Mutating a minibinder against cytokinin riboside 5'-monophosphate phosphoribohydrolase

The target was cytokinin riboside 5'-monophosphate phosphoribohydrolase from Alteribacillus.

Target sequence: MKSLTVFCGSSEGNELGHVRAAKKFGQIAASYGVEIVYGGSSTGLMGAIADGALNAGGKVTGIIPEDLMPREIAHQNLTQLISVKSMHERKMCMYERGHAFVALPGGIGTLEEFMEVLTWGAVGHHHKPCALYNVDHYYDPLKDLLEHMVEQGFLARTVKENIIIEDDPDLLLSKLIGIKEEN

Starting binder sequence: MLEKIREKIEELLKSISILEEAIKKSDDPDAERFLRFLAARRRRLQFIKNLIDKNPSEDGHSDEEIEEYKRAGRTIERLIIEILKQFLRNQ

A model of the two together, with the target as the first chain:
């Protein structure tokens, strides 16, 4: 795995621990030689993961849509910044450049991005692994909802079980490489 | 505490080297995958070792950082053992 597409909040949230965890996640990914691909903002968890990776000597590619530039402050020191014309093009570029996907804490936009790539994997459009970085149990409510969908017959258990959910970034990144995926 | 963590990291780096040599001499169909995985863990362990060597006193590291170093060592050790088991099973 050479590159990891990250979805996360553009705000800091209410907990300083999430910002610190995002920065540390970026550092740890860089220490494995993994490039970060993300939305290109300098703010919130997005800025923190980019800074953490860059400070550790990692490569960071940001993808910023022109129509969101007034609301998002582009990160000025990325390895590469790609400007695209729309949110749709941003999502496609992030999808194509990542060898795997991870969601860090975030809001509805983060979930929308994660669920889109999860759905595409479920219907066979790709075979890239999808992960939730479950820092401080942030995603435990989502785990419960996904299990409920399986119980009610709306989600295949195999799709839910293929989602990597870990709070240990070294283990999460190992599972994204898939020690056991290539049987 | 940091001294013990550093010693553990050096043990793991040595174990990785030994396992890499055995895999390179084999005709294991998973050899390239195992070697890529081990190289990434070597990179991670070397990164931590360099952080410790730059500031060898515990005052140069937060409690959270020290716990990270310990956790990373435990996790990587388990993963190296898993690669060894798969390699031995293939022989």
């Amino acid at each position: 795995m050479k590159s990891l597409t990250v979805f996360c909040g553009s705000s800091e949230g209410n907990e300083l621990g999430h910002v610190r965890a995002a920065k540390k996640f970026g550092q740890i990914a860089a220490s494995y030689g993994v490039e970060i691909v993300y939305g290109g903002s300098s703010t919130g968890l997005m800025g923190a993961i980019a800074d953490g990776a860059l400070n550790a000597g990692g490569k960071v590619t940001g993808i910023i849509p022109e129509d969101l530039m007034p609301r998002e402050i582009a990160h000025q020191n990325l390895t590469q910044l790609i400007s695209v014309k729309s949110m749709h093009e941003r999502k496609m570029c992030m999808y194509e450049r990542g060898h795997a996907f991870v969601a860090l804490p975030g809001g509805i936009g983060t979930l929308e991005e994660f669920m889109e790539v999860l759905t595409w994997g479920a219907v066979g459009h790709h075979h890239k692994p999808c992960a939730l970085y479950n820092v401080d149990h942030y995603y435990d409510p989502l785990k419960d909802l996904l299990e409920h969908m399986v119980e009610q017959g709306f989600l295949a258990r195999t799709v839910k079980e293929n989602i990597i959910i870990e709070d240990d970034p070294d283990l999460l990144l190992s599972k994204l490489i898939g020690i056991k995926e290539e049987n | 505490m940091l001294e013990k963590i550093r010693e553990k990291i050096e043990e793991l780096l040595k174990s990785i080297s030994i396992l890499e040599e055995a895999i390179k001499k084999s005709d294991d169909p998973d050899a390239e995958r195992f070697l890529r995985f081990l190289a990434a863990r070597r990179r991670r362990l070397q990164f931590i070792k360099n952080l410790i060597d730059k500031n060898p006193s515990e005052d140069g590291h937060s409690d959270e950082e020290i716990e990270e170093y310990k956790r990373a060592g435990r996790t990587i050790e388990r993963l190296i053992i898993e690669i060894l088991k798969q390699f031995l099973r293939n022989q």

All structures and binding outcomes described here were computed, and none was measured.

The first mutant, E7A+Q86R, underperformed the starting design in silico and was set aside. Binder position 7, in helix 1, had no lasting contact with the target as either residue. In helix 3, Q86 had grazed target I179 and K180, and the longer arginine rested against I179. These contacts did not explain the decline.

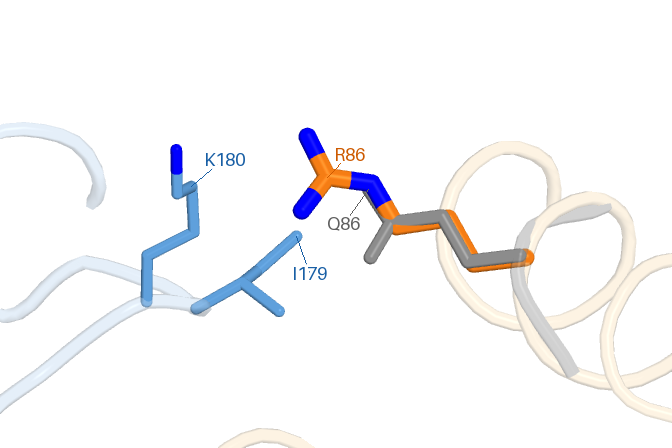
Q86R near target I179 and K180, with the old side chain in gray, the new one in orange and target residues in blue. The close-ups each come from a single predicted structure, whose polar contacts are dashed; the text follows the consensus of the predictions, so the two can differ.

R36E+K70D+Q86R outperformed the starting design in silico and became the best design so far. This time binder R86 lay against target I179 and E182, hydrogen-bonded to the K180 backbone and formed a salt bridge with E182. Binder positions 36 and 70 stayed clear of the target. Arginine plausibly suited the target's acidic tail, but it had also appeared in the previous mutant, so the credit could not go to Q86R alone.

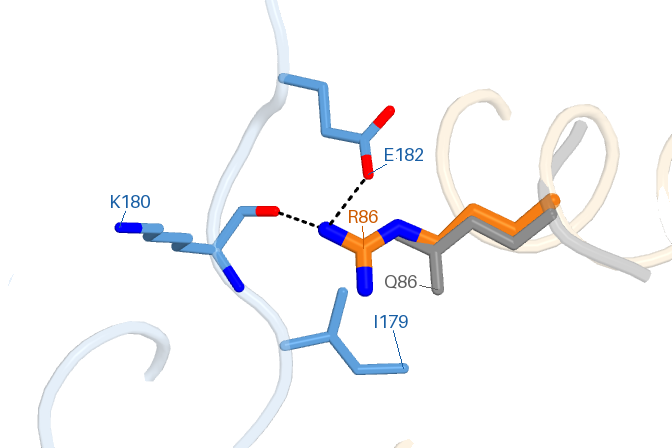
Q86R with target I179, K180 and E182.

R44Y+F47I+E68K was expected to hurt badly, and the mutant could not be placed reliably on the target. In binder helix 2, R44 had lain against target I28 and Y32 and paired with D170, while F47 had covered target Q27, S31 and A56. In helix 3, E68 had formed a salt bridge with target K24. Removing one charge, reversing another and losing a ring could each have contributed.

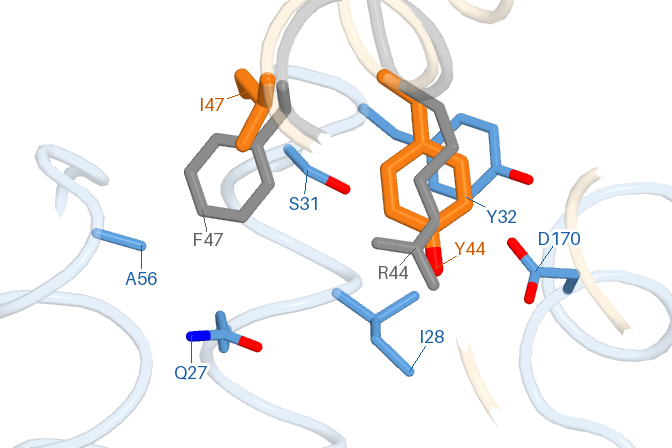
R44Y+F47I overlaid on the earlier pose, with target Q27, I28, S31, Y32, A56 and D170.

By the score, R41N+R44K+E68N+R78L was far inferior to the best design so far. No dependable binding position emerged. Binder R41 had touched target Y32 and S174, and binder R44, E68 and R78 had paired with target D170, K24 and E181, respectively. Two of those binder charges were removed. Lysine kept the third but lacked arginine's broad, flat end group, a difference whose cost could not be separated from the rest.

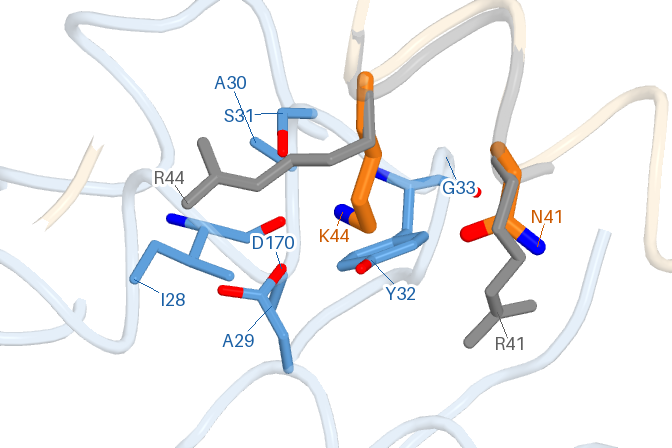
R44K+R41N overlaid on the earlier pose, near target I28, S31, Y32 and D170.

E65D was expected to help and was carried forward. In binder helix 3, E65 had only brushed target K24, whereas D65 formed a salt bridge with it. Nearby, binder E68 gained contact with target I28, and binder R71 gained a salt bridge to target D168 and contact with P169. Since this mutation stood alone, the gain belonged to it. The shorter side chain probably held the same charge in a better place.

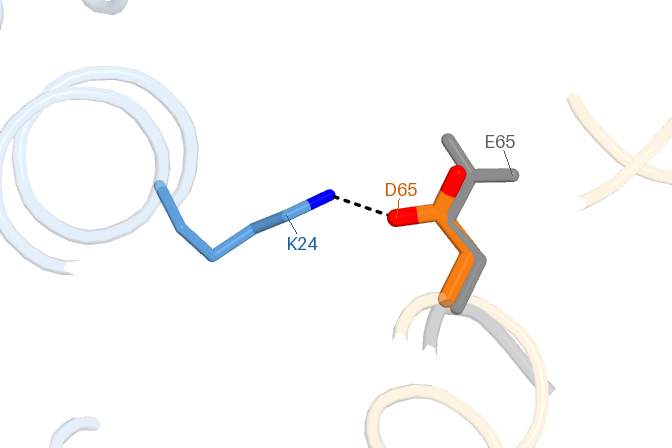
E65D beside target K24.

F37R+R71S+L79S+R86M underperformed by a wide margin in silico. Binder F37, in helix 2, had rested on target S174, G178 and I179, but the binder shifted and R37 paired with target D167 instead. In helix 3, R71 had bridged to target D168 and D170, L79 had touched target S174, and R86 had engaged target I179 and E181. None of their replacements held a contact. The new charge may have drawn an already loosened binder toward a different patch.

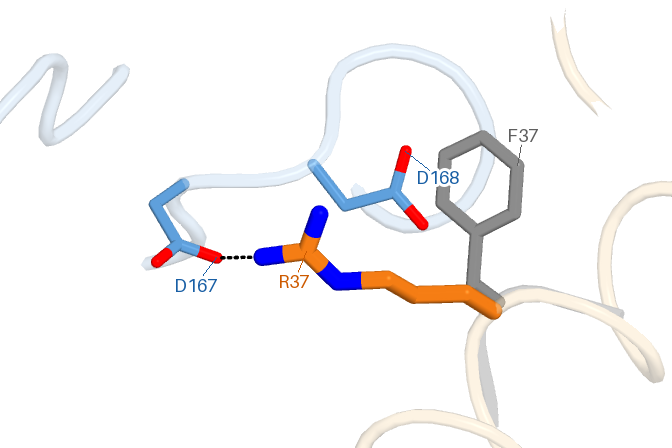
F37R with target D167 and D168, the old binder overlaid on the new pose.

R43N+I83V came out about level by the score and was not kept. Binder R43, in helix 2, had spanned target S31, Y32 and G33, while asparagine only skimmed S31. In helix 3, the smaller V83 gave up most of the contact with target I179. Those contacts apparently contributed little, a reminder that touching the target does not make a residue essential.

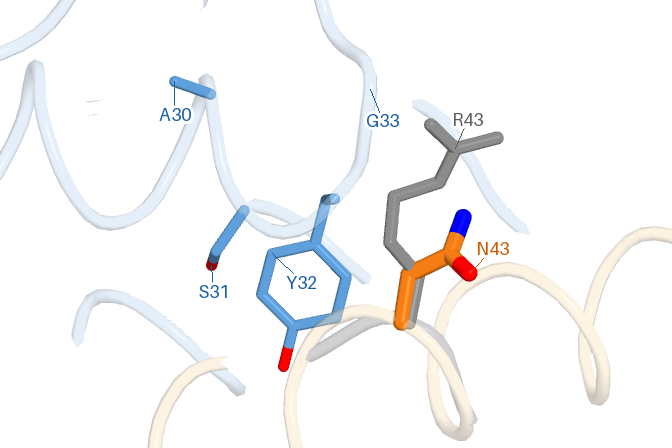
R43N beside target A30, S31, Y32 and G33.

R41A+E64W+D65F+A72R was far inferior by the score and yielded no trustworthy complex. In binder helix 3, E64 and D65 had formed salt bridges with target R20 and K24, which aromatic rings could not reproduce. Binder R41 had lain against target Y32 and S174, and the small A72 had just reached target D170. Lost charge pairing or added bulk at position 72 were both plausible causes.

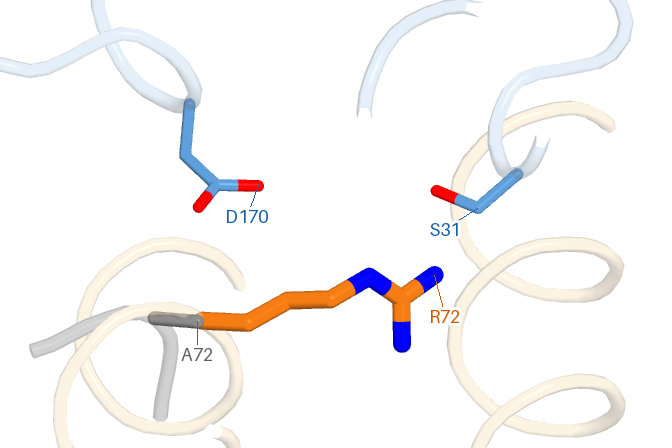
A72R near target S31 and D170.

R33M+E82N was expected to hurt and was dropped. Binder M33, in helix 2, leaned on target I179 as arginine had, and binder position 82 remained at the fringe of target E181. These local contacts offered little explanation, although others disappeared farther away, including the salt bridge from binder E64 to target R20.

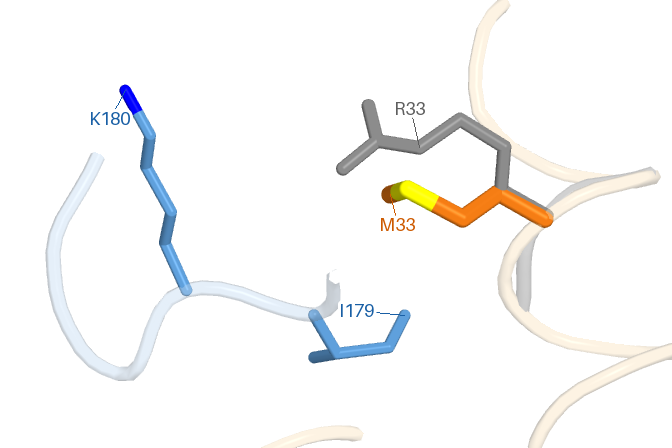
R33M with target I179 and K180.

In silico, F47E+E64D greatly underperformed the best design so far, and its placement was uncertain. The ring of binder F47 had covered target Q27, S31 and A56, an uncharged patch where glutamate would probably pay a price for shedding water. Shortening binder E64 might also have disturbed its salt bridge with target R20.

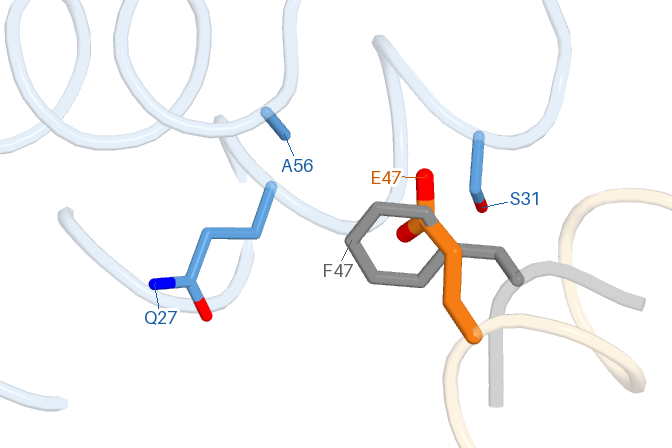
F47E with target Q27, S31 and A56.

R33E+R43N+R71E was expected to hurt severely, with no reliable arrangement on the target. Binder R71 had formed salt bridges with target D168 and D170, so glutamate there would face two like charges. Binder R33 had touched target I179. Because R43N had been tolerated earlier alongside I83V, the two charge reversals were the likelier culprits.

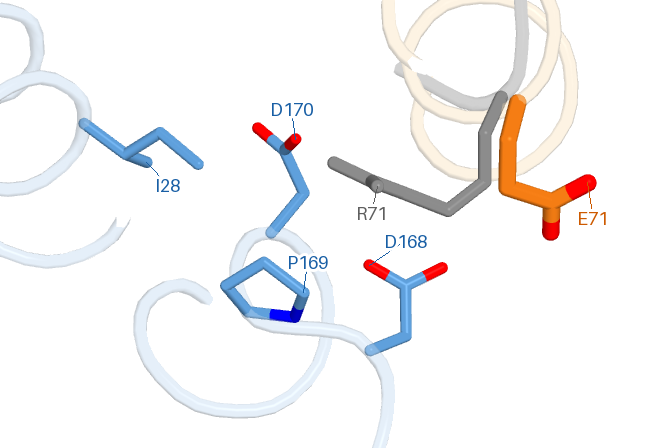
R71E near target I28, D168, P169 and D170.

F47Y+I76F proved far inferior by the score. Binder Y47 kept the ring's contacts with target Q27, S31 and A56 and added a hydrogen bond to Q27. In helix 3, F76 pressed against target Y32, which isoleucine had scarcely reached. Meanwhile binder R41 lost target Y32, and binder R71 lost its bridge to target D170. The bulkier F76 may have unsettled its neighbors, but the contacts did not clearly account for so large a drop.

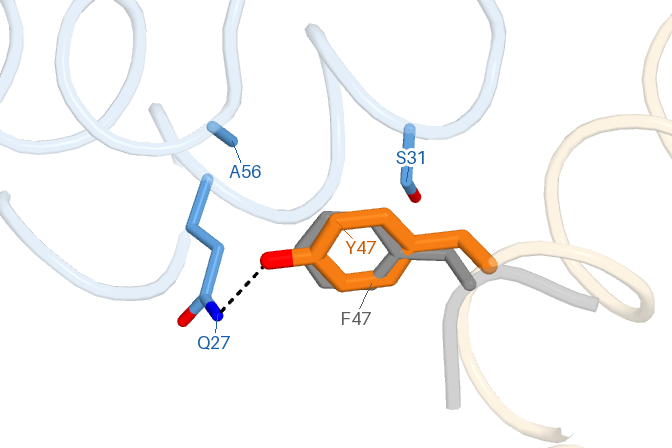
F47Y with target Q27, S31 and A56.

R41A+F47Y was superior by the score, and both mutations joined the best design so far. Binder A41 gave up target S174 and only grazed Y32, while binder Y47 covered target S31 and A56. Elsewhere in helix 2, E36 reached target I177 and the M1 backbone, and R33 met target G178. Trimming position 41 may have let the helix settle differently. Each mutation had earlier appeared in a much poorer mutant, which showed how strongly outcomes depended on the combination.

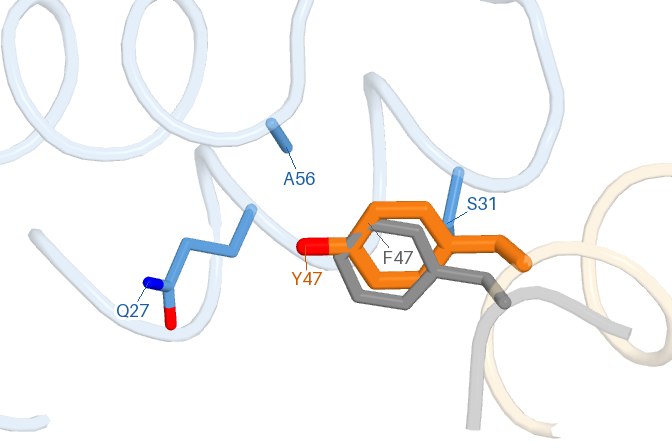
F47Y beside target Q27, S31 and A56.

R33I+A41K+E68D underperformed heavily in silico. Binder I33 touched target K180 but lost arginine's hydrogen bond to the G178 backbone. Binder K41 restored contact with target Y32 and S174, while binder E36 lost its recent contacts. Binder D68 no longer bridged to target K24 or reached I28, and sat near the like-charged D170. The shortening that had helped at position 65 seemed unsuited to position 68, though it was not tested alone.

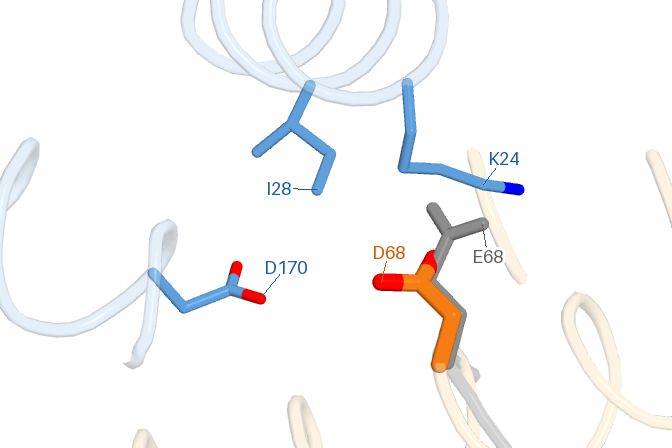
E68D with target K24, I28 and D170.

F37I+R43N+L79M+I83V outperformed the best design so far in silico and replaced it. Binder I37 nestled against target I177, G178 and I179, where phenylalanine had touched S174 and I179. Binder M79 traded leucine's contacts with target L171 and I179 for S174 and I177. Binder N43 stayed on target Y32, and V83 loosened from target I179. Since R43N+I83V had been neutral before, a better nonpolar fit around target I177 was the likeliest source of the gain.

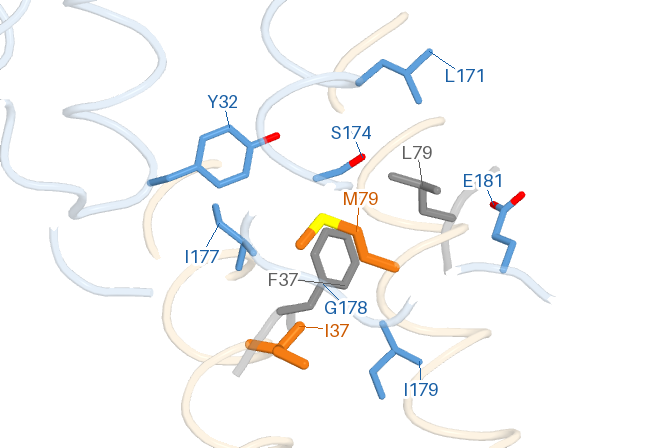
F37I+L79M with target L171, S174, I177, G178 and I179.

I37M+A72F was expected to hurt considerably. Binder M37 kept only target G178, losing I177 and I179, which suggested that flexible methionine fitted less well than branched isoleucine. Binder A72 had been at the edge of target D170, and phenylalanine added bulk there without finding a stable contact. Either mutation could have been responsible.

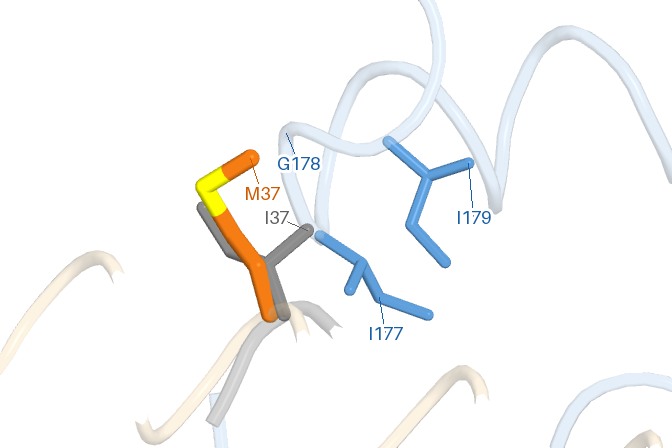
I37M with target I177, G178 and I179.

By the score, A72K+T75H was far inferior, and no convincing complex was predicted. In binder helix 3, T75 had rested on target D170, with A72 just within reach. A lysine near an aspartate might look attractive, but both replacements were larger and may have crowded a site already approached by binder R44.

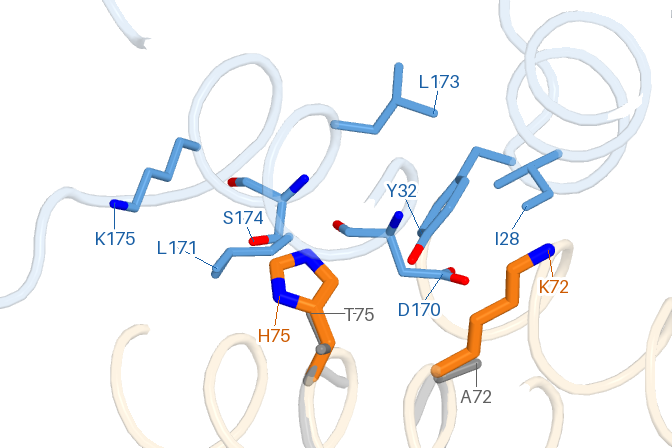
T75H+A72K overlaid on the earlier pose, near target I28, Y32, D170, L171 and S174.

N43R+E82L+V83T+R86Q made no appreciable difference in silico and was not adopted. Binder R43 added a hydrogen bond to the target Y32 backbone, L82 removed a like charge beside target E181, and T83 stayed marginal at target I179. Binder Q86 lost the salt bridge to target E182 and the hydrogen bond to the K180 backbone. Gains and losses may have canceled, or these peripheral positions may have mattered little.

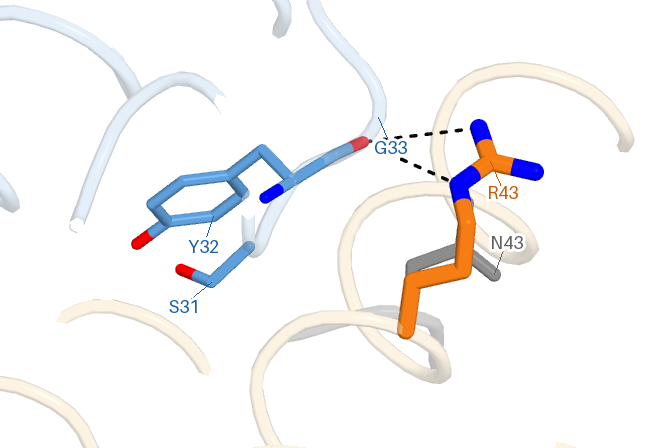
N43R beside target S31, Y32 and G33.

The best design overall carried R36E+F37I+R41A+R43N+F47Y+E65D+K70D+L79M+I83V+Q86R. It was far superior to the starting design by the score, and its interface was predicted with confidence.

Final binder sequence: MLEKIREKIEELLKSISILEEAIKKSDDPDAERFLEILAAARNRLQYIKNLIDKNPSEDGHSDEDIEEYDRAGRTIERMIIEVLKRFLRNQ

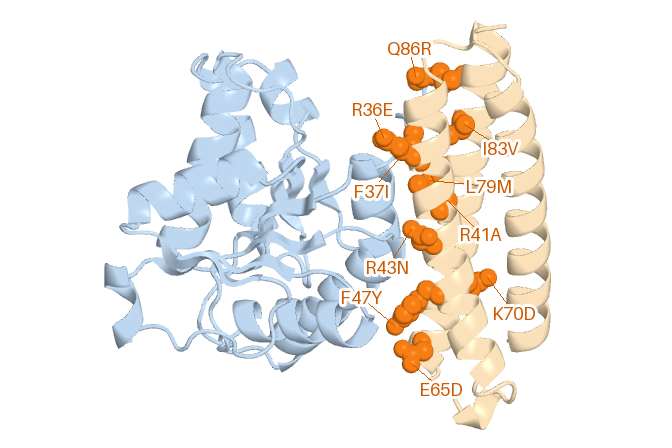
The final complex, with the target in pale blue, the binder in pale orange and side chains that differ from the start as orange spheres.

The predictions favored a binder whose helices 2 and 3 matched the target's charges: D65 and E68 facing target K24, R71 facing target D168, and R44 lying across target I28 and Y32 to reach D170. Only D65 was supported by a single mutation, but every mutant that altered binder position 44, 68 or 71 fared much worse. The predictions also favored an aromatic ring at binder position 47 over target Q27, S31 and A56, nonpolar I37 and M79 around target I177, and a small residue at 41. Binder R33, which ended up bonded to the target G178 backbone, was replaced only in poorer mutants, whereas positions 43, 83 and 86 appeared more forgiving.

The choices to avoid, each judged in combination with others, were reversed charges at binder positions 33, 68 and 71, an acid at 47, arginine or methionine at 37, aromatic rings at 64 and 65, and larger side chains at 72, 75 and 76. Overall, predicted binding benefited more from well-placed charges and a close fit than from added bulk.